# Reshaping a nanobody against a HlyD family secretion protein

Here is our target, from a HlyD family secretion protein of Rhodobacterales: MLFDPEPGETVQKLMSVTLAEFETGVARLTGAAAVSTGAVYDLSPAAAGKPVTAHFVPQPDAVLGGLVRLPRVQVTLDLRALDKDARAGFVLQFDRVFQRGGG

And here is our starting nanobody: QVQLVESGGGLVQAGGSLRLSCAASGYTSNIDILGWFRQAPGKEREGVAAMYTGDGSTLYADSVKGRFTISRDKGKNTVYLQMDSLKPEDTATYYCAAIERFFAEPAKVHWGQGTQVTVSS

A model of the two together, with the target as the first chain:
């Protein structure tokens, strides 16, 4: 896994996570129960109150050999409210929370 | 690094049984699913049986339900496929798979080299 030291204003990630696992990870990241409207999660508590969000867009499952279904989700981070250095720090924190299967 | 080695394949008459083994090394806590897949010449690789490592729940292809059983020896990091009531249609190369899931990136599938099963009529 490569860390991006200069992430842009929006960051897209293809994740292998269920909704329940994602919400658990968001709660770990923000320190509070996950808050969302229309599949858009409020991450501002992890960004010193600045409006940072994650948009959770399920993709069709990867189906291995017609038998095993693996979750696929496009997650888009809106980092426009953060300056360049804060974006890098936020993405690193986000990735660390979701680095393992424990969310 | 996860490595998988299958054994136990061979030639068997229809109605017979075989037991495949898959020895795993480099096993990590991120392996969520262990499975057996098969591929006959000219066909796509298809899933046969799978087991979730967390709760032990299992999945089977409809074509093998009631005839094949996936199991695991927790102490030896070995996965088995017991194949009973074998049919010529079961003839294929059988592959062990371990599926490693990382939440922040796509899952990785680790494959063994395969073991041949040939069922004669």
């Amino acid at each position: 896994m490569l860390f991006d030291p200069e992430p842009g204003e929006t960051v897209q990630k293809l994740m292998s996570v269920t909704l329940a696992e994602f919400e658990t990870g968001v709660a770990r990241l923000t320190g509070a129960a996950a808050v969302s409207t229309g599949a858009v999660y409020d991450l501002s508590p992890a960004a010193a109150g600045k409006p940072v969000t994650a948009h959770f867009v399920p993709q069709p499952d990867a189906v291995l050999g017609g038998l095993v279904r693996l979750p696929r989700v496009q997650v888009t981070l809106d980092l426009r409210a953060l300056d360049k250095d804060a974006r890098a720090g936020f993405v690193l924190q986000f990735d660390r929370v979701f680095q393992r299967g424990g969310g | 690094q996860v490595q998988l080695v299958e054994s136990g394949g061979g030639l068997v008459q229809a109605g017979g049984s075989l037991r495949l083994s898959c020895a795993a090394s480099g096993y990590t806590s991120n392996i969520d699913i262990l499975g057996w897949f098969r591929q006959a010449p000219g066909k796509e690789r298809e899933g046969v049986a799978a087991m979730y490592t967390g709760d032990g729940s299992t999945l089977y292809a409809d074509s093998v339900k009631g005839r094949f059983t996936i199991s695991r020896d927790k102490g030896k990091n070995t996965v088995y496929l017991q194949m009973d009531s074998l049919k010529p249609e079961d003839t294929a190369t059988y592959y062990c798979a371990a599926i490693e899931r990382f939440f922040a990136e796509p899952a990785k599938v680790h494959w063994g080299q395969g073991t041949q099963v040939t069922v004669s009529s």

The target site combines strand residues L14, S16, L64, V68 and L70, helix residues E21 and F98, and a loop tail around R100. The binder meets it mainly through CDR3 and the framework. Numbering is sequential along each chain, not by antibody convention.

All structures and outcomes here are computed predictions, plausible but never verified by measurement. Each step mutates the baseline, our best design so far.

## Step 1: A50G and F103M

In CDR2, A50 grazes target L67 and V68. In CDR3, F103 rests against target V17, E21, F98 and R100. Probably, these mutations leave predicted binding about as tight, so the baseline stays. Methionine keeps that packing and adds a backbone hydrogen bond to target F98, suggesting the ring is dispensable.

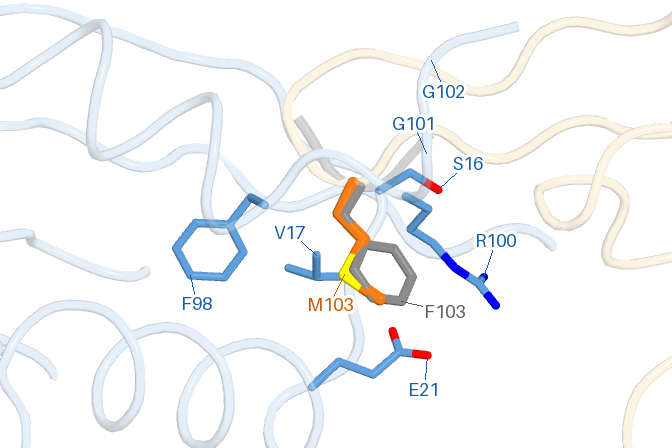
F103M, old side chain gray and new orange, with target S16, V17, E21, F98 and R100 in blue. In every panel, a dashed line is a polar contact in that particular model; some don't hold up in repeat predictions, and the text doesn't count them.

## Step 2: S29R, I99L and F103L

S29 in CDR1 has no lasting contact, I99 in CDR3 lies against target L64, V68 and L70, and F103 sits as before. In this variant, predicted recognition roughly equals the baseline's, and we keep nothing. R29 finds no partner, L99 loses target V68, and L103 covers most of the same patch. These hydrophobic side chains seem broadly interchangeable here.

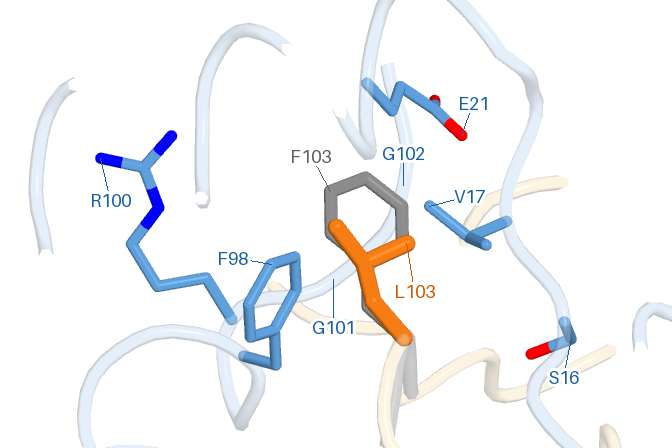
F103L beside target S16, V17, E21, F98 and R100.

## Step 3: L59S and F103G

L59 in CDR2 leans on target L67, and F103 now loses its side chain altogether. Bottom line: improved predicted binding, and a new baseline. S59 only brushes target L67, while G103 keeps just its backbone hydrogen bond to target S16. Binder N30 and E100 gain hydrogen bonds to the target's tail. Glycine may let CDR3 resettle, though we cannot separate the two mutations.

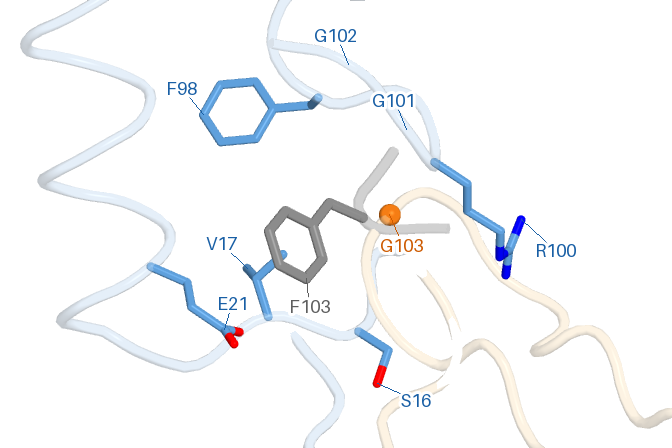
F103G beside target S16, V17, E21, F98 and R100.

## Step 4: Y52E, I99V and P106R

Y52 in CDR2 skims target V68 and R69, I99 now skims L64 and V68, and P106 in CDR3 hydrogen-bonds through its backbone to target R100. The modelled interface afterwards is plausibly more stable, and all three carry forward. E52 has no steady partner, and V99 makes only light contact. R106 packs and pairs backbones with target L14, despite approaching the like-charged target R72. That pairing may help, as may a new salt bridge from binder E100 to target R100.

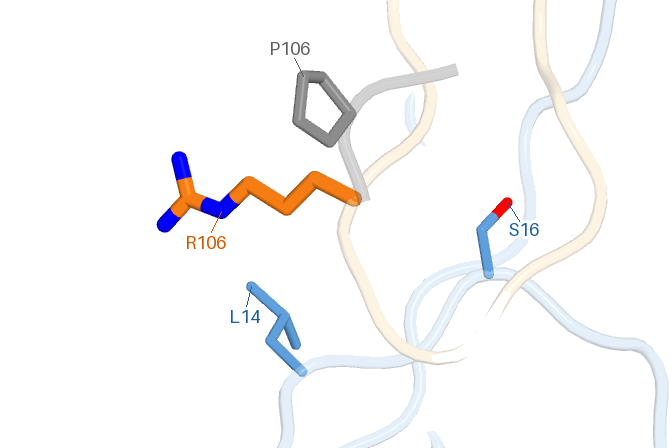
P106R beside target L14 and S16.

## Step 5: N30S and F102L

N30 in CDR1 touches target R100. F102 in CDR3 now nestles among target V17, E21, F98, Q99, G102 and G103, partly where binder F103 used to sit. Probably, this pair binds far less tightly in the model, so we drop it. S30 keeps its contact, but L102 retains none of that packing, and binder E100 lets go of target R100. Leucine may lack the broad, flat face this patch needs.

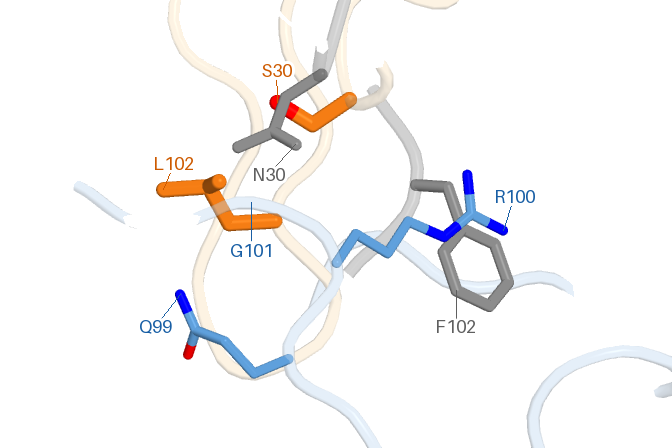
F102L and N30S near target Q99, R100 and G101, with the old binder laid onto the new pose.

## Step 6: F102Y and R106E

F102 fills that patch, and R106 lies on target L14, near R72. In this variant, predicted recognition is poorer, and the baseline stands. E106 gains a salt bridge to target R72, but Y102 hardly reaches the patch, and binder G103 loses its bond to target S16. Perhaps even an added hydroxyl is hard to accommodate.

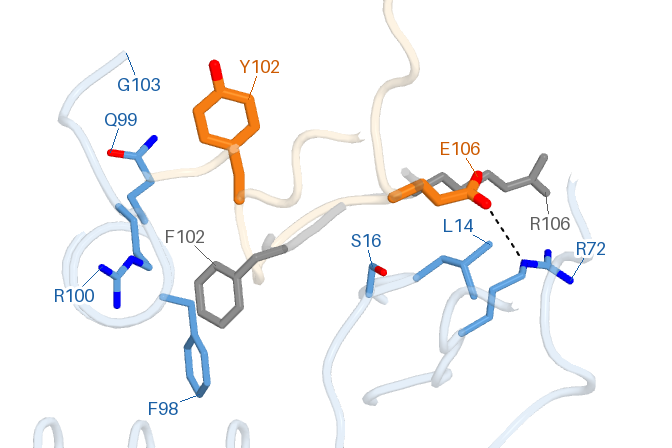
F102Y and R106E with target L14, S16, R72, F98 and R100.

## Step 7: R101E and F102L

R101 in CDR3 forms a salt bridge with target E21, next to the well-packed F102. Bottom line: much poorer predicted binding, so neither stays. E101 loses the bridge and rests on target R100, while L102 has no stable contact. Charge reversal near target E21 looks unfavorable, but losing the ring could suffice.

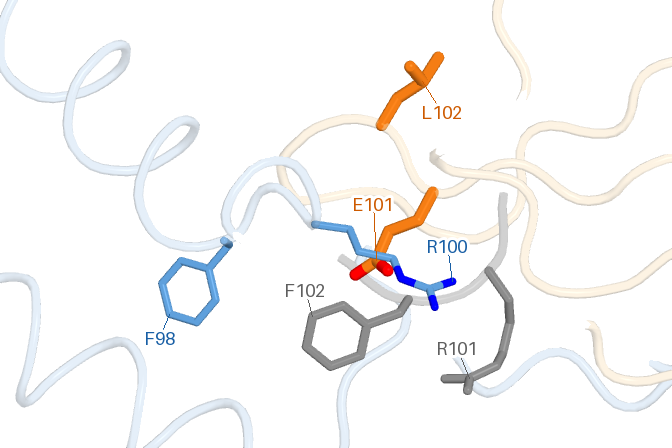
F102L and R101E near target F98 and R100, with the old binder laid onto the new pose.

## Step 8: V99E and V109L

V99 lightly touches target L64 and L70, and V109 in CDR3 sits against L64. The predicted interface is plausibly far less stable, and we discard the pair. No reliable binding arrangement emerges, so there are no contacts to read. One likely cost is placing a carboxylate among leucines.

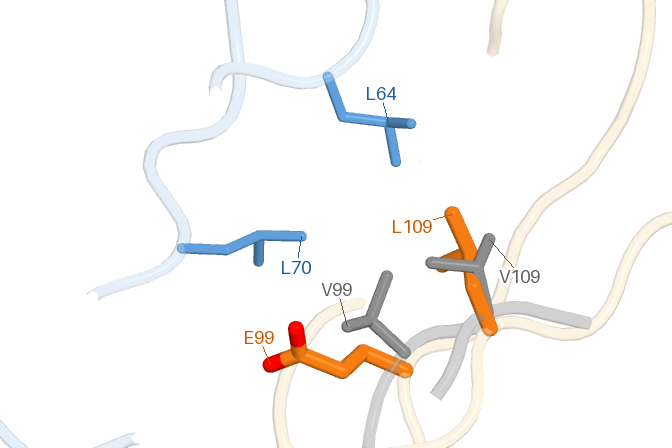
V99E and V109L near target L64 and L70, with the variant laid onto the earlier design's pose.

## Step 9: A50G, V99E and V109T

A50 grazes target L67 and V68, while both valines face target L64. Probably, these mutations leave predicted binding much weaker, and the baseline holds. Again, the placement is uncertain. A50G was tolerated in step 1, so suspicion falls on making this greasy contact more polar.

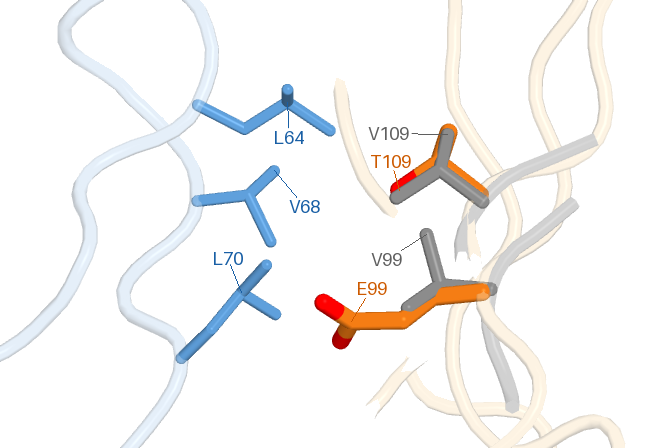
V99E and V109T near target L64, V68 and L70, with the variant laid onto the earlier design's pose.

## Step 10: F102A and A107E

F102 covers the patch around target F98, and A107 in CDR3 touches target L70. In this variant, predicted recognition is far poorer, so we move on without it. E107 keeps its contact and adds a salt bridge to target R72, but A102 scarcely meets the target. The bridge apparently cannot replace the ring's packing.

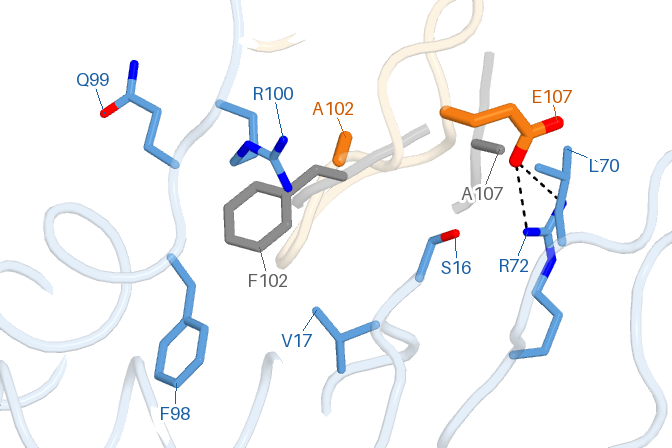
F102A and A107E with target V17, L70, R72, F98 and R100.

## Step 11: F102A, R106Y and V109F

F102 lies against target F98, R106 against L14, and V109 against L64. Bottom line: much poorer predicted binding, and nothing carries forward. Y106 spreads over target L14, M15, S16, A62 and R72, and F109 also reaches target L70. Yet A102 leaves its patch nearly bare, and aromatics elsewhere seem unable to compensate.

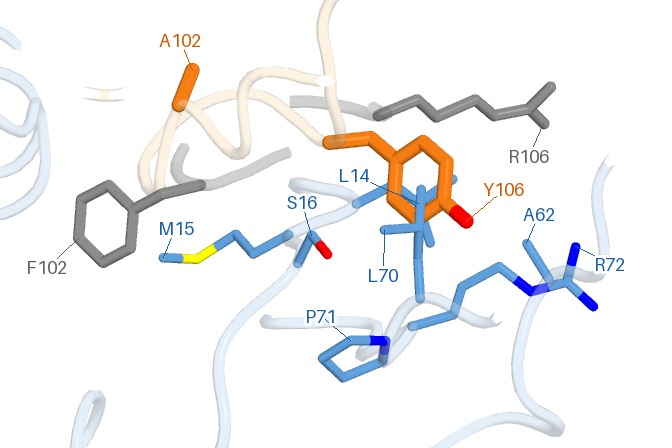
R106Y and F102A, with target L14, M15, S16, A62 and R72.

## Step 12: I33L and G103L

I33 in CDR1 contacts target V68, and binder G103 pairs backbones with target S16. The modelled interface is plausibly much less stable, so we keep the baseline. L33 retains its contact. L103 packs against target V17, E21, F98 and R100, while binder E100 loses its hold. Leucine matched phenylalanine here in step 2, but both may crowd the patch that binder F102 now uses.

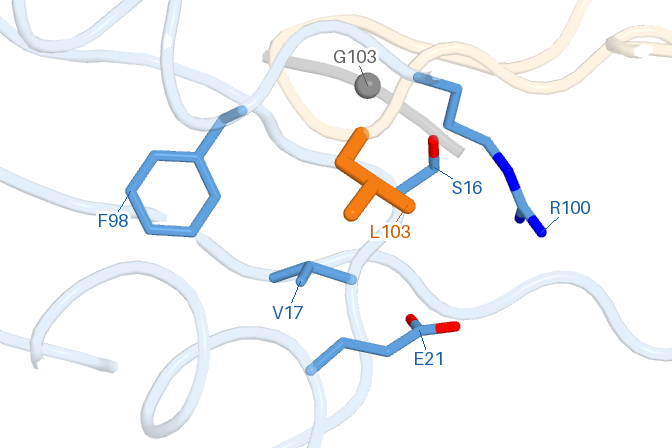
G103L beside target S16, V17, E21, F98 and R100.

## Step 13: R106P and K108S

R106 pairs backbones with target L14, and K108 in CDR3 just brushes target R100. Probably, this pair binds more tightly in the model, and it becomes the baseline. The restored proline gives up the pairing but still packs on target L14, while S108 hydrogen-bonds to target R100. Removing positive charges near target R72 and R100 may relieve repulsion. Arginine, then, may not explain the gain in step 4.

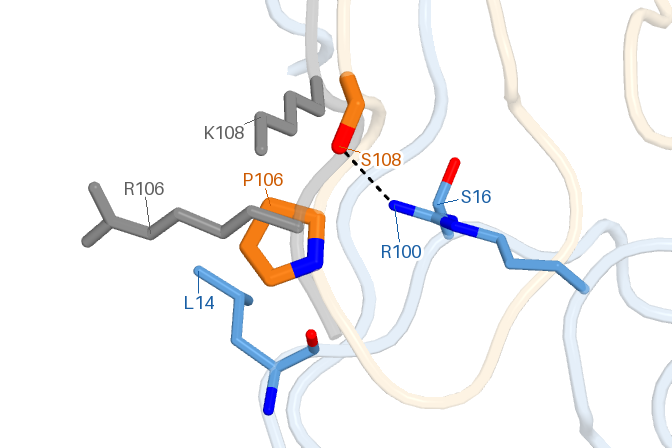
R106P and K108S with target L14, S16 and R100.

## Step 14: S29A, F102R and V109I

S29 grazes target G101, F102 fills its patch, and V109 contacts target L64. In this variant, predicted recognition is far poorer, and the baseline remains. A29 loses touch, I109 keeps its contact, and R102 holds only a backbone bond to target R100. A flexible, charged side chain seems a poor substitute for the ring.

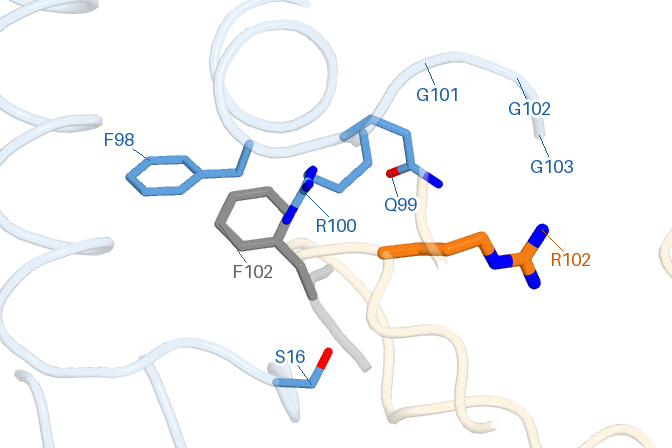
F102R with target S16, F98, Q99, R100 and G102.

## Step 15: P106M and V109D

P106 rests on target L14, and V109 on target L64. Bottom line: much poorer predicted binding, so both are dropped. The model finds no convincing placement. Aspartate against leucine is a plausible cause, though losing proline's rigidity could contribute.

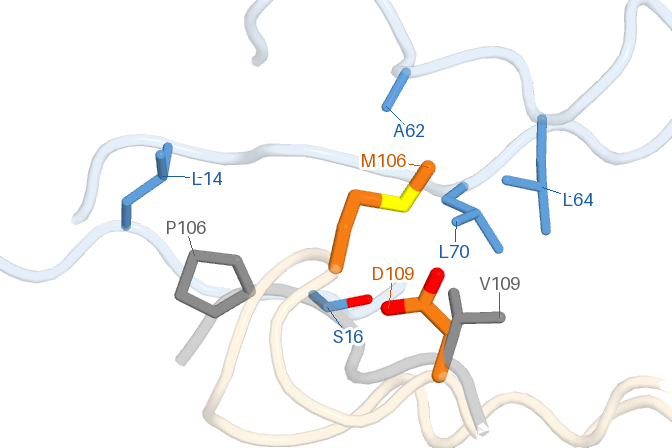
P106M and V109D near target L14, L64 and L70, with the variant laid onto the earlier design's pose.

## Step 16: E100D, G103Y and A107E

Binder E100 holds target R100, binder G103 bonds to target S16, and A107 touches target L70. The predicted interface is plausibly far less stable, and we keep none of these. The binder shifts, D100 and E107 lose steady contact, and Y103 makes only glancing ones. Bulk at 103 may again crowd the loop, though any of the three could matter.

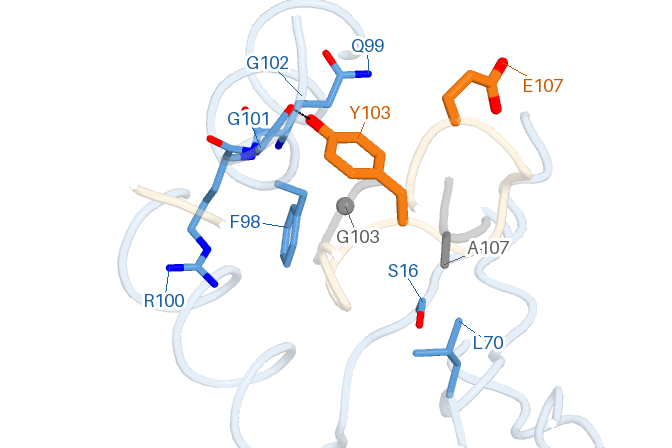
G103Y and A107E with target S16, L70, F98, Q99 and R100.

## What this target wants

The best design comes from step 13, carries Y52E, L59S, I99V, F103G and K108S, and is predicted to bind far better than the start: QVQLVESGGGLVQAGGSLRLSCAASGYTSNIDILGWFRQAPGKEREGVAAMETGDGSTSYADSVKGRFTISRDKGKNTVYLQMDSLKPEDTATYYCAAVERFGAEPASVHWGQGTQVTVSS

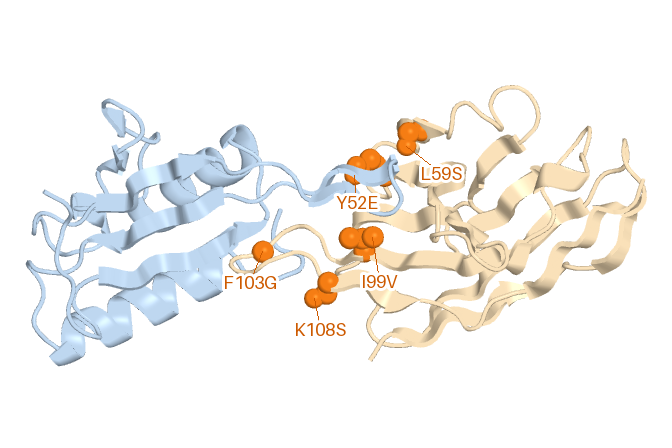
The final complex, target pale blue and binder pale orange, with side chains that differ from the start as orange spheres.

The predictions favor phenylalanine at binder 102, against target V17, E21 and F98, with glycine at 103 to leave it room. Every replacement at 102 fares worse, although each comes with other mutations. The favored design also bridges binder R101 to target E21, bonds the CDR3 backbone to target S16 and F98, and surrounds target R100 with binder E100, E105 and S108.

On the hydrophobic strands, the predictions favor compact nonpolar side chains at binder 33, 99, 106, 107 and 109, with framework F37 and W111 covering target L64. They argue against acids facing that leucine, bulk at binder 103, and trading the ring at 102 for salt bridges or packing elsewhere.